# Designing a nanobody against a bacterial DNA ligase

This site on an ATP-dependent DNA ligase from Pseudomonadota is built largely from loops, mixing acidic side chains and exposed backbone with small nonpolar patches. A binder must replace the water around those polar groups with suitable partners while fitting an uneven surface. Here the binder is a 120-residue nanobody. All structures, and all judgments of whether binding rises, falls or holds, are computed rather than measured.

Target sequence: MKIKCIQSESFAIVGYEPSAIALGGIGRLLLAARKGDGLVYVGGVGTGFTQATGTALRKQMDKLIIDKPSLAMPLRKKGYRWIKPQLIAEIALRGWTDDGKLRHASYKGLRHDADEASVYRLR

Starting nanobody: QVQLQESGGGLVQPGGSLRLSCAASGSIFDVIRSGWYRQTPGNQRELVATINGLGNTYYADSLKGRFTISRENAENTVYLQMNSLKPEDTAIYYCKYLSFTEDSKWKRYWGQGTQVTVSS

Predicted complex (target, then binder):
């Protein structure tokens, strides 16, 4: 029986939490999967960035800021910055928690070749 | 109902050029990505090029810089300039707009398609 392999899936970026340590950096990316035509929050990823890649991604996201989350269900937390969901991220993960959040997730990069249909679909 | 209408397709000789245009019949708000796709008989529709709300573009690797996507936001029109056309570029070309609405849903708009035929 194999030990569980790392999966690679695509998710919409719906926001971020700024880094508490590095100015202009990312503490966590906030990710969503699709359910129908909507977006459902599936957790954040705080690893897989270099300082340079995090800063570059942050500059793009700061041009996409919106007041309310792009999520089908309300999500409130101070310190979250919400963005229009036009960026798709490739994420490595080792499965899902019982409450439907990404387990052991790591950022792998933006999917420039992907459209919204490539975003992971929840059942 | 808003619909997208492509124009600019047709018959062209190898090495020729065409410029496709895509215009909406009404207003589409909060467009986050526009693009061109193409389809040959018996195959899945494939991505050709996209442009997002930041102006970032992406092109399928097979095009090798022969195609250029652009957008005129004041006219809500997306263009595909196709140069150095080859017979393998023969396909129906579709434009697509993607919006994300305040009810937290993606909404897709597809055109009806325009035929591009590259033949001697």
């Amino acid at each position: 029986m194999k030990i569980k392999c790392i999966q690679s899936e695509s998710f919409a970026i719906v926001g971020y939490e700024p880094s508490a340590i590095a100015l202009g950096g990312i503490g966590r990316l906030l990710l969503a999967a699709r359910k129908g035509d909507g977006l459902v929050y599936v957790g954040g990823v705080g690893t897989g960035f270099t300082q340079a890649t995090g800063t570059a991604l942050r500059k793009q996201m700061d041009k996409l800021i919106i007041d309310k989350p792009s999520l089908a269900m309300p999500l409130r937390k101070k310190g979250y910055r919400w963005i229009k969901p036009q960026l798709i991220a490739e994420i490595a993960l080792r499965g899902w928690t019982d409450d439907g959040k990404l387990r052991h997730a790591s950022y792998k990069g933006l999917r420039h070749d992907a459209d919204e249909a490539s975003v992971y679909r929840l059942r | 109902q808003v619909q997208l209408q492509e124009s600019g397709g047709g018959l062209v000789q190898p090495g020729g050029s065409l410029r496709l245009s895509c215009a909406a019949s009404g207003s589409i708000f909060d467009v986050i990505r526009s693009g061109w796709y193409r389809q040959t008989p018996g195959n899945q529709r494939e991505l050709v090029a996209t442009i997002n709300g930041l102006g970032n573009t992406y092109y399928a690797d097979s095009l090798k810089g022969r195609f250029t996507i652009s957008r005129e936001n004041a006219e809500n029109t997306v263009y595909l300039q196709m140069n150095s056309l080859k017979p393998e570029d023969t396909a129906i070309y579709y434009c697509k707009y993607l919006s994300f609405t305040e009810d937290s849903k993606w909404k897709r708009y597809w055109g009806q398609g325009t035929q591009v035929t590259v033949s001697s």

Numbering is sequential along each chain and follows no antibody scheme. Substitutions always refer to the binder, whose binding loops are CDR1, CDR2 and CDR3. Each trial modifies the best design so far, and only improvements are carried forward.

## Trial 1: L98V

L98V shortens a CDR3 leucine that rests against target Glu116. In silico, the variant's predicted affinity is on par with that of the starting design. Valine still reaches Glu116, suggesting that this contact does not need leucine's full length.

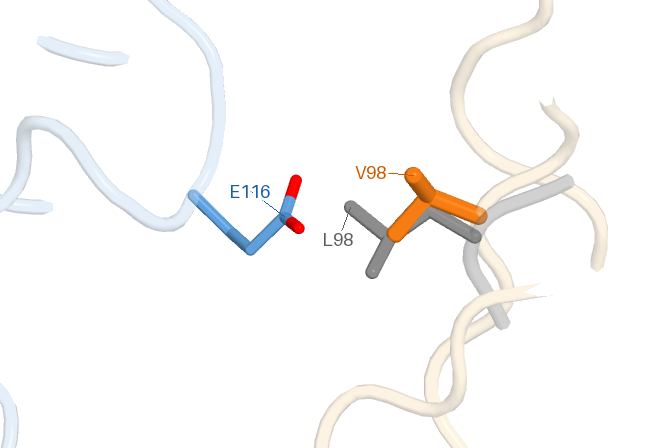
L98V beside target Glu116, with the old side chain in gray, the new one in orange and the target in blue. Throughout, dashed lines are the polar contacts of just the one model drawn; the discussion ignores those that don't recur across predictions.

## Trial 2: S104F+K105L

In CDR3, Ser104 hydrogen-bonds to the backbone of target Leu71, and Lys105 lies against target Asp37. The modelled S104F+K105L complex is less tightly bound than the starting one.

Phe104 meets target Lys68 and Ser70 but makes no backbone bond, while Leu105 keeps the Asp37 contact. Binder Phe100 also loses target Leu39. The missing hydrogen bond is a plausible cost, though the substitutions are not tested separately.

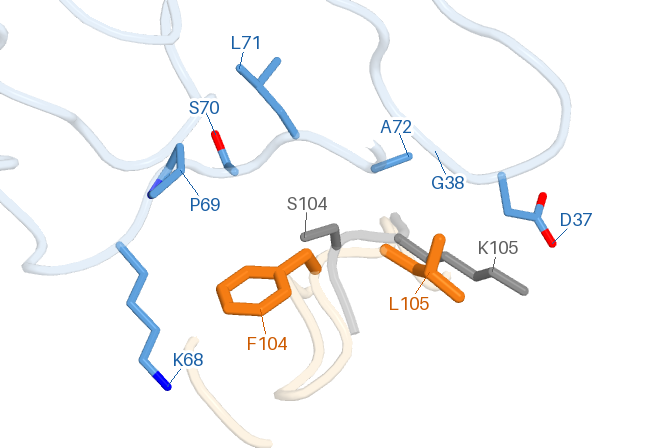
S104F+K105L with target Asp37 and the stretch from Lys68 to Ala72.

## Trial 3: I32L+L98I

Ile32 in CDR1 touches target Gln86, and Leu98 in CDR3 touches target Glu116. In simulations of the complex, I32L+L98I is predicted to bind about as favorably as the starting design.

Both contacts persist, and Leu32 also reaches target Pro85. Binder Asp30 gains a salt bridge to target Lys84, and the backbone of binder Gly53 bonds to Gln86. Added contacts evidently need not improve the prediction.

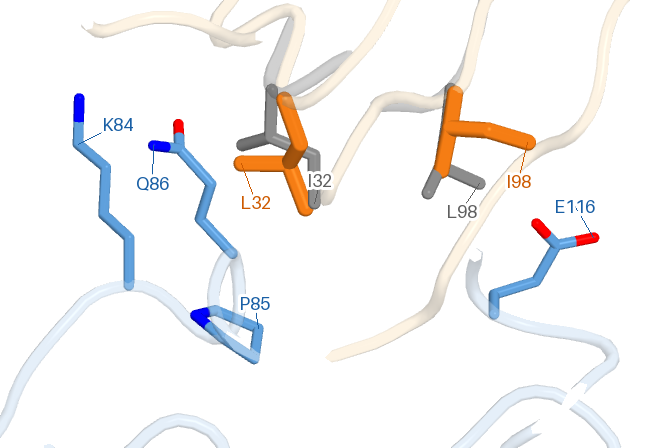
I32L+L98I with target Lys84, Pro85, Gln86 and Glu116.

## Trial 4: L54I+L98P

Leu54 in CDR2 sits against target Gln60, Lys63 and Leu64, while binder Leu98 meets target Glu116. According to the prediction, L54I+L98P binds far worse than the starting design.

The variant cannot be placed reliably, so its contacts are unknown. Proline restricts the backbone and removes an amide hydrogen, which could distort CDR3, but L54I may contribute too.

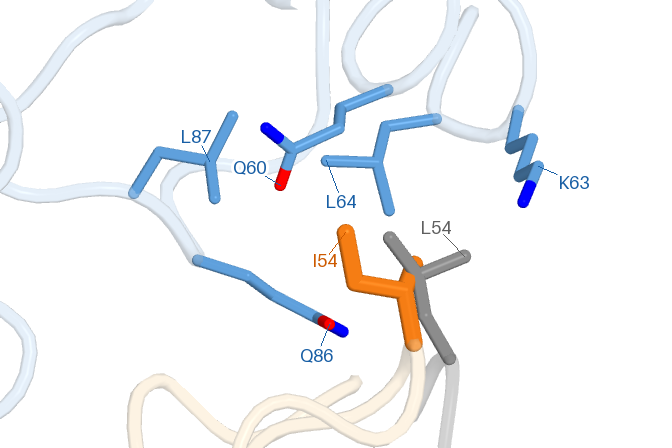
L54I with target Gln60, Lys63 and Leu64.

## Trial 5: K96N+W106Y

Lys96 in CDR3 forms salt bridges with target Asp115 and Glu116. Binder Trp106 nestles among target Ala12, Arg34, Leu39, Glu116 and Val119, and bonds backbone to backbone with target Asp37. K96N+W106Y appears unfavorable to predicted binding.

Asn96 has no lasting target contact. Tyr106 retains the backbone bond but packs against only Leu39 and Glu116, and binder Arg108 trades its salt bridge to target Asp37 for one to Asp115. Lost charge pairing and a smaller ring could each explain the decline.

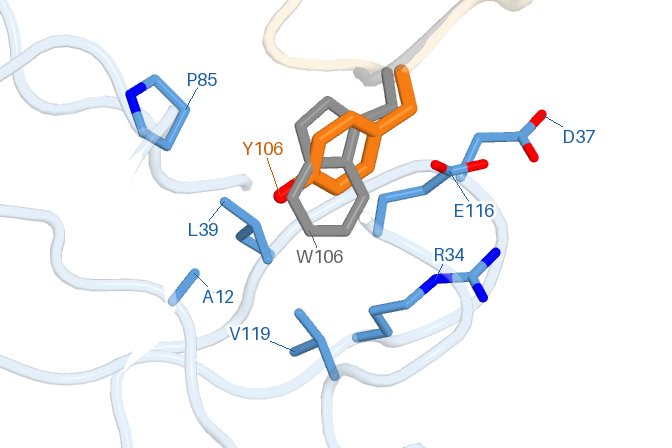
W106Y among target Ala12, Arg34, Asp37, Leu39, Glu116 and Val119.

## Trial 6: I32F+L54I

Binder Ile32 contacts target Gln86, and binder Leu54 spans target Gln60, Lys63 and Leu64. With I32F+L54I, binding is expected to decrease relative to the starting design.

Phe32 spreads across target Lys84, Pro85 and Gln86, but Ile54 loses Gln60 and binder Trp106 loses target Val119. Branching next to the backbone may suit position 54 poorly, although the phenylalanine could also be responsible.

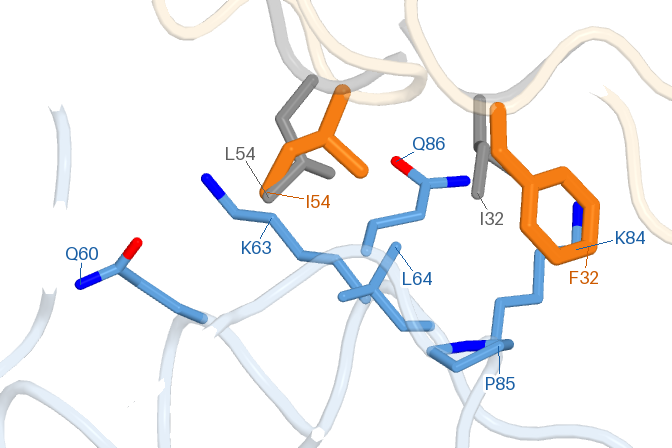
I32F+L54I with target Gln60, Lys63, Leu64 and Lys84 to Gln86.

## Trial 7: F100M+S104N

Phe100 in CDR3 lies against target Leu39, Ser70 and Pro85, and binder Ser104 bonds to the backbone of target Leu71. In silico, F100M+S104N improves predicted affinity over the starting design, and it becomes the best design so far.

Met100 keeps only Ser70. Asn104 bonds to the backbones of target Pro69 and Leu71 and rests against Ser70 and Leu71. Elsewhere, binder Ile32 reaches target Pro85 and binder Gly53 bonds to target Gln86. An amide matched to exposed backbone is an attractive explanation, but the gain belongs to the pair.

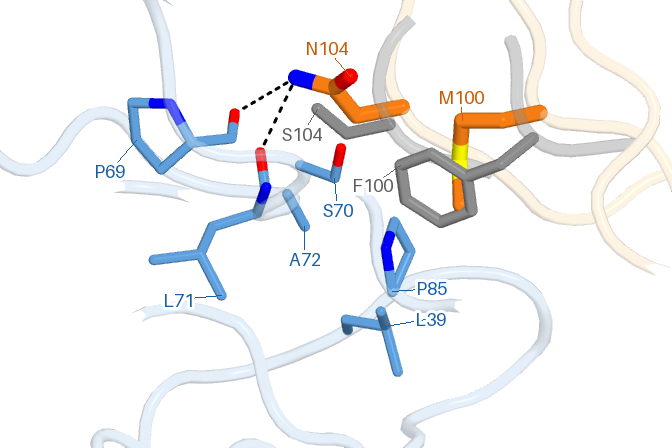
F100M+S104N with target Leu39, Pro69, Ser70, Leu71 and Pro85.

## Trial 8: N104Y

N104Y replaces the binder asparagine that bonds to the backbones of target Pro69 and Leu71. The resulting complex is predicted to be less tightly bound than that of the best design so far.

Tyr104 leans on target Lys68 and Ser70 and loses the backbone bonds, much as phenylalanine does. Because this substitution stands alone, it supports a preference here for a compact hydrogen-bonding group over a ring.

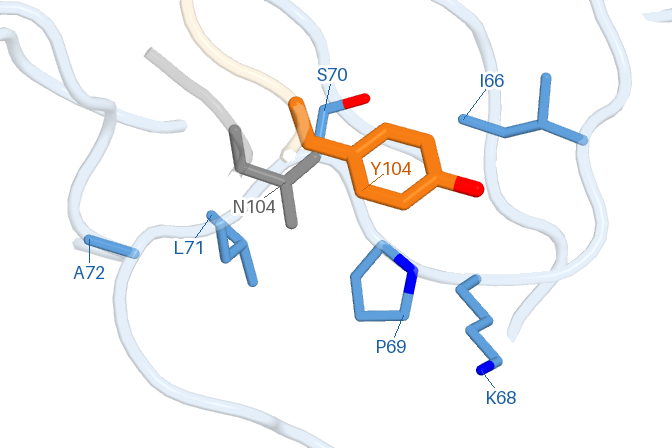
N104Y beside target Lys68, Pro69, Ser70 and Leu71.

## Trial 9: G53V+L98F

Gly53 in CDR2 bonds through its backbone to target Gln86, and binder Leu98 touches target Glu116. In simulations, G53V+L98F is predicted to bind less favorably than the best design so far.

Both contacts survive, but binder Arg108 loses its salt bridge to target Asp37. Extra bulk at either position may displace neighboring residues.

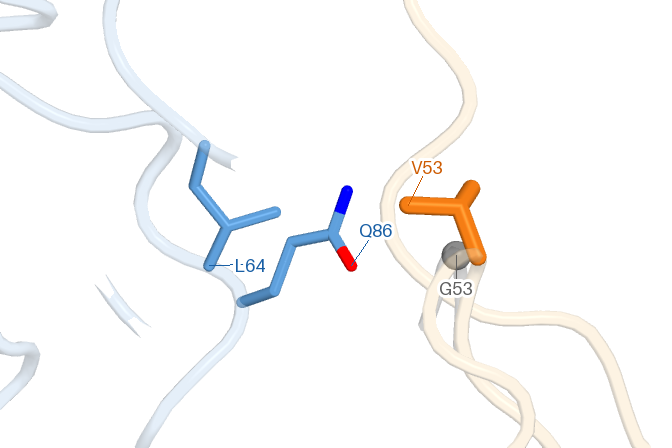
G53V near target Leu64 and Gln86.

## Trial 10: I32T+Y58K

Binder Ile32 now touches target Pro85 and Gln86, while Tyr58 in CDR2 covers target His112 and Asp113. According to the prediction, I32T+Y58K binds worse than the best design so far.

Thr32 loses Pro85. Lys58 bonds to the backbone of Asp113 but gives up His112, and binder Arg33 loses its bond to the backbone of target Gln86. Reduced packing may be the cost, and the lysine forms no salt bridge despite its acidic neighbor.

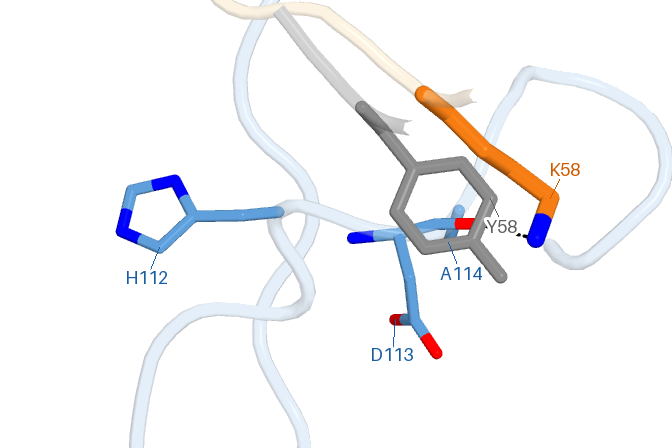
Y58K with target His112, Asp113 and Ala114.

## Trial 11: N104A+R108Q

Binder Asn104 bonds to target Pro69 and Leu71, and Arg108 in CDR3 forms salt bridges with target Asp37 and Glu116. Placed in the best design so far, N104A+R108Q seems unfavorable to computed binding.

Ala104 stays against target Ser70 and Leu71 without the hydrogen bonds, and Gln108 only grazes Glu116. Both substitutions remove polar interactions, so either could account for the result.

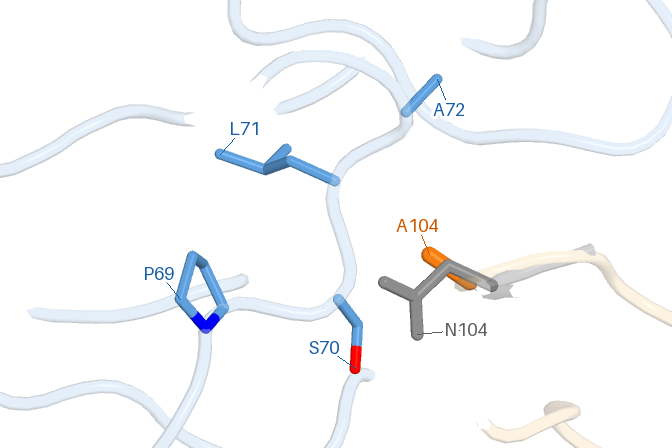
N104A beside target Pro69, Ser70 and Leu71.

## Trial 12: L54V

At this stage binder Leu54 contacts target Lys63 and Leu64, and its backbone bonds to target Gln86. With L54V, binding is expected to decrease relative to the best design so far.

Val54 still touches Lys63 and Leu64, but the backbone bond is gone. Valine, like isoleucine, branches next to the backbone and may change how CDR2 sits.

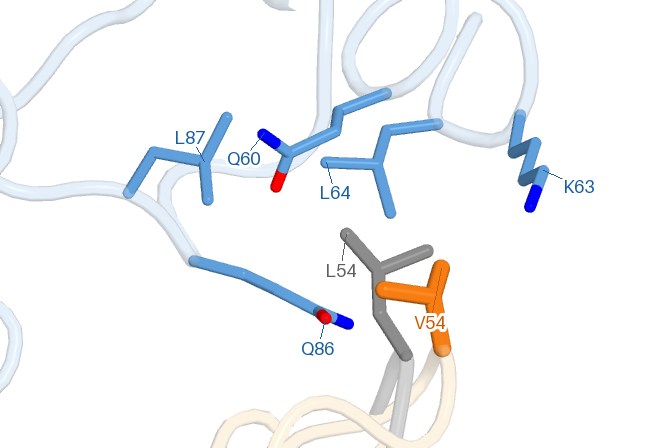
L54V with target Lys63, Leu64 and Gln86.

## Trial 13: N52S+N104A

Asn52 in CDR2 lightly brushes target Gln86 and Leu87, while binder Asn104 bonds to target Pro69 and Leu71. In silico, the predicted affinity of N52S+N104A falls far below that of the best design so far.

Ser52 has only marginal contact with Gln86, and Ala104 again lacks the backbone bonds. Their loss probably matters, and a smaller residue at 52 may support CDR2 less well, but the contacts do not explain the size of the drop.

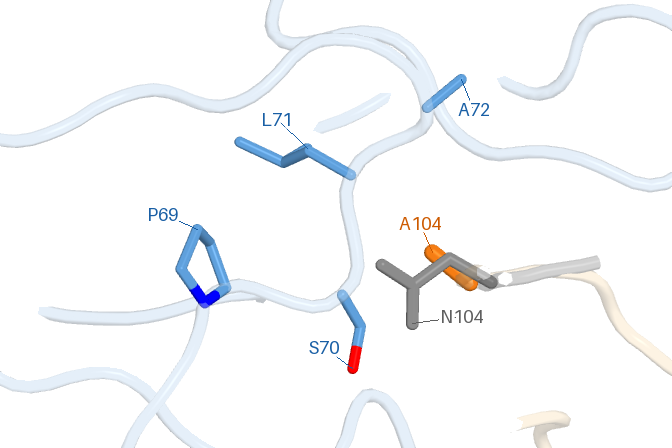
N104A with the target stretch from Pro69 to Ala72.

## Trial 14: I32E+Y58W

Binder Ile32 rests on target Pro85 and Gln86, and binder Tyr58 on target His112 and Asp113. The modelled I32E+Y58W complex is more tightly bound than that of the best design so far, so both substitutions are kept.

Glu32 and Trp58 preserve those contacts, and Trp58 adds a hydrogen bond to the backbone of His112. Binder Trp106 also reaches Pro85. The larger ring at 58 may help, though its effect is not isolated. The salt bridge from binder Asp30 to target Lys84 appears too, but it also forms in several rejected variants.

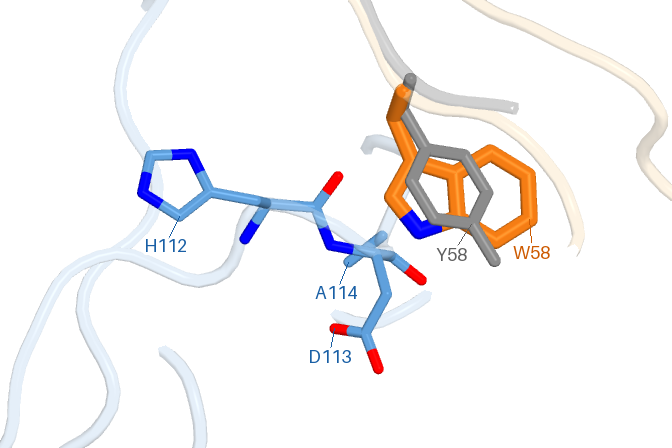
Y58W with target His112, Asp113 and Ala114.

## Trial 15: L54E+K105H

Binder Leu54 lies against target Gln60, Lys63 and Leu64, and binder Lys105 against target Asp37. In simulations, L54E+K105H is predicted to bind far less favorably than the best design so far.

No dependable bound arrangement emerges. A carboxylate beside nonpolar Leu64 could be costly, as could less positive charge near Asp37, but both ideas rest on chemistry alone.

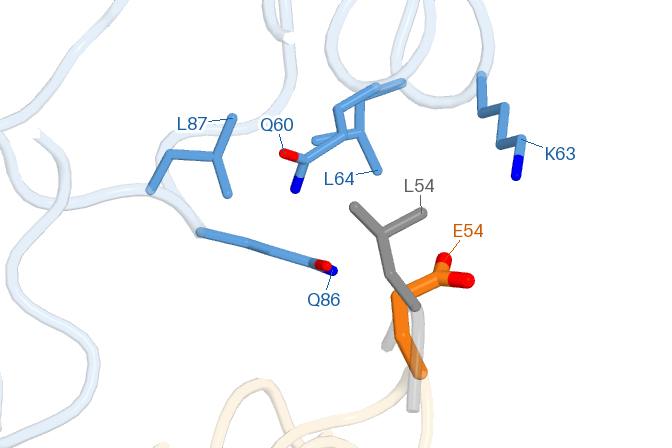
L54E with target Gln60, Lys63 and Leu64.

## Trial 16: N52L

Binder Asn52 now hydrogen-bonds to the backbone of target Gln86. According to the prediction, N52L binds better than the best design so far, and it is carried forward.

Leu52 only skims target Gln86 and Leu87. Binder Leu54 regains its backbone bond to Gln86 while leaving target Gln60, and binder Arg33 loses contact with target Asp115. Direct contacts do not explain the gain; leucine may instead help shape CDR2.

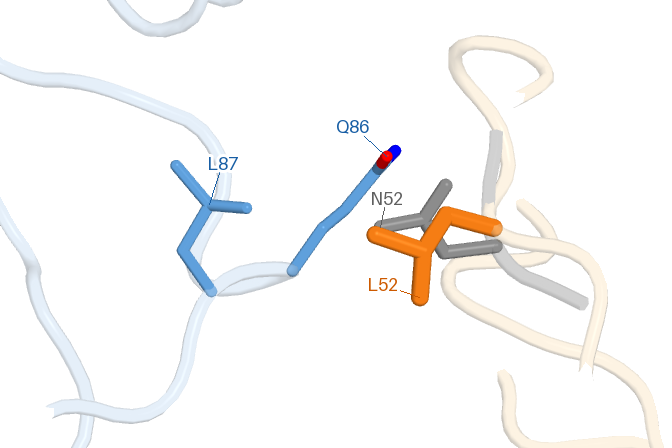
N52L near target Gln86 and Leu87.

## Trial 17: G53L+L98V

The backbone of binder Gly53 bonds to target Gln86, and binder Leu98 touches target Glu116. In the best design so far, G53L+L98V appears strongly unfavorable to predicted binding.

Leu53 loses the bond and scarcely reaches target Lys84 and Gln86, while Val98 keeps Glu116. Binder framework residue Leu47 also loses target Ala114. Since L98V alone is neutral in the starting design, crowding at position 53 is the likelier cause.

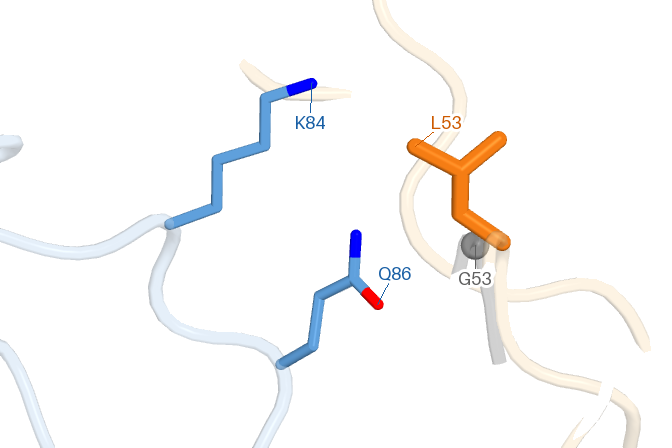
G53L near target Lys84 and Gln86.

## The final design and the target's preferences

The best design overall comes from trial 16 and carries I32E+N52L+Y58W+F100M+S104N. It is predicted to bind far better than the starting nanobody, and its interface is modelled with confidence.

Final nanobody: QVQLQESGGGLVQPGGSLRLSCAASGSIFDVERSGWYRQTPGNQRELVATILGLGNTWYADSLKGRFTISRENAENTVYLQMNSLKPEDTAIYYCKYLSMTEDNKWKRYWGQGTQVTVSS

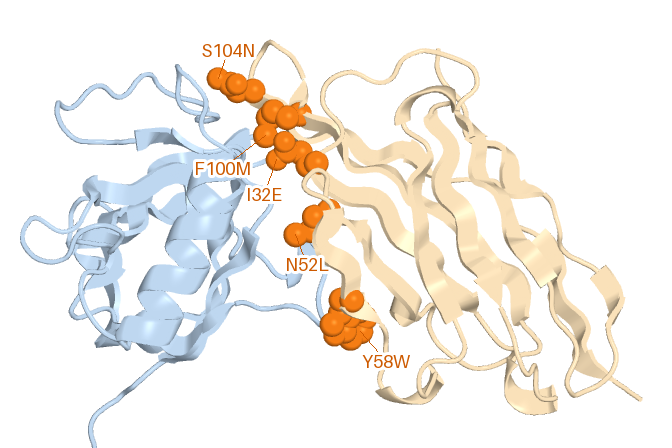
The final complex, with the target in pale blue, the binder in pale orange and side chains that differ from the start as orange spheres.

The predictions favor positive charge facing the target's acidic residues: binder Lys96 pairs with target Asp115 and Glu116, and binder Arg108 with target Asp37 and Glu116. Binder Tyr37 also bonds to Asp115, and the broad ring of binder Trp106 covers the patch around target Leu39 and Val119. Replacements at 96, 106 and 108 fare worse, although each is tested only alongside another change.

Exposed target backbone appears to want hydrogen-bond partners, notably binder Asn104 at target Pro69 and Leu71, and binder Arg33 at target Gln86 and Ala114. In CDR2, the favored combination is leucine at 52, glycine at 53 and leucine at 54, with the latter pair's backbones bonded to Gln86, plus a large aromatic at 58 against target His112 and Asp113. Binder Glu32 and Met100 each arrive in a favorable pair, and position 98 tolerates leucine, isoleucine or valine.

The predictions argue most directly against an aromatic ring at 104 and valine at 54. Paired trials also caution against alanine at 104, bulk at 53, serine at 52, isoleucine or glutamate at 54, lysine at 58, and proline or phenylalanine at 98.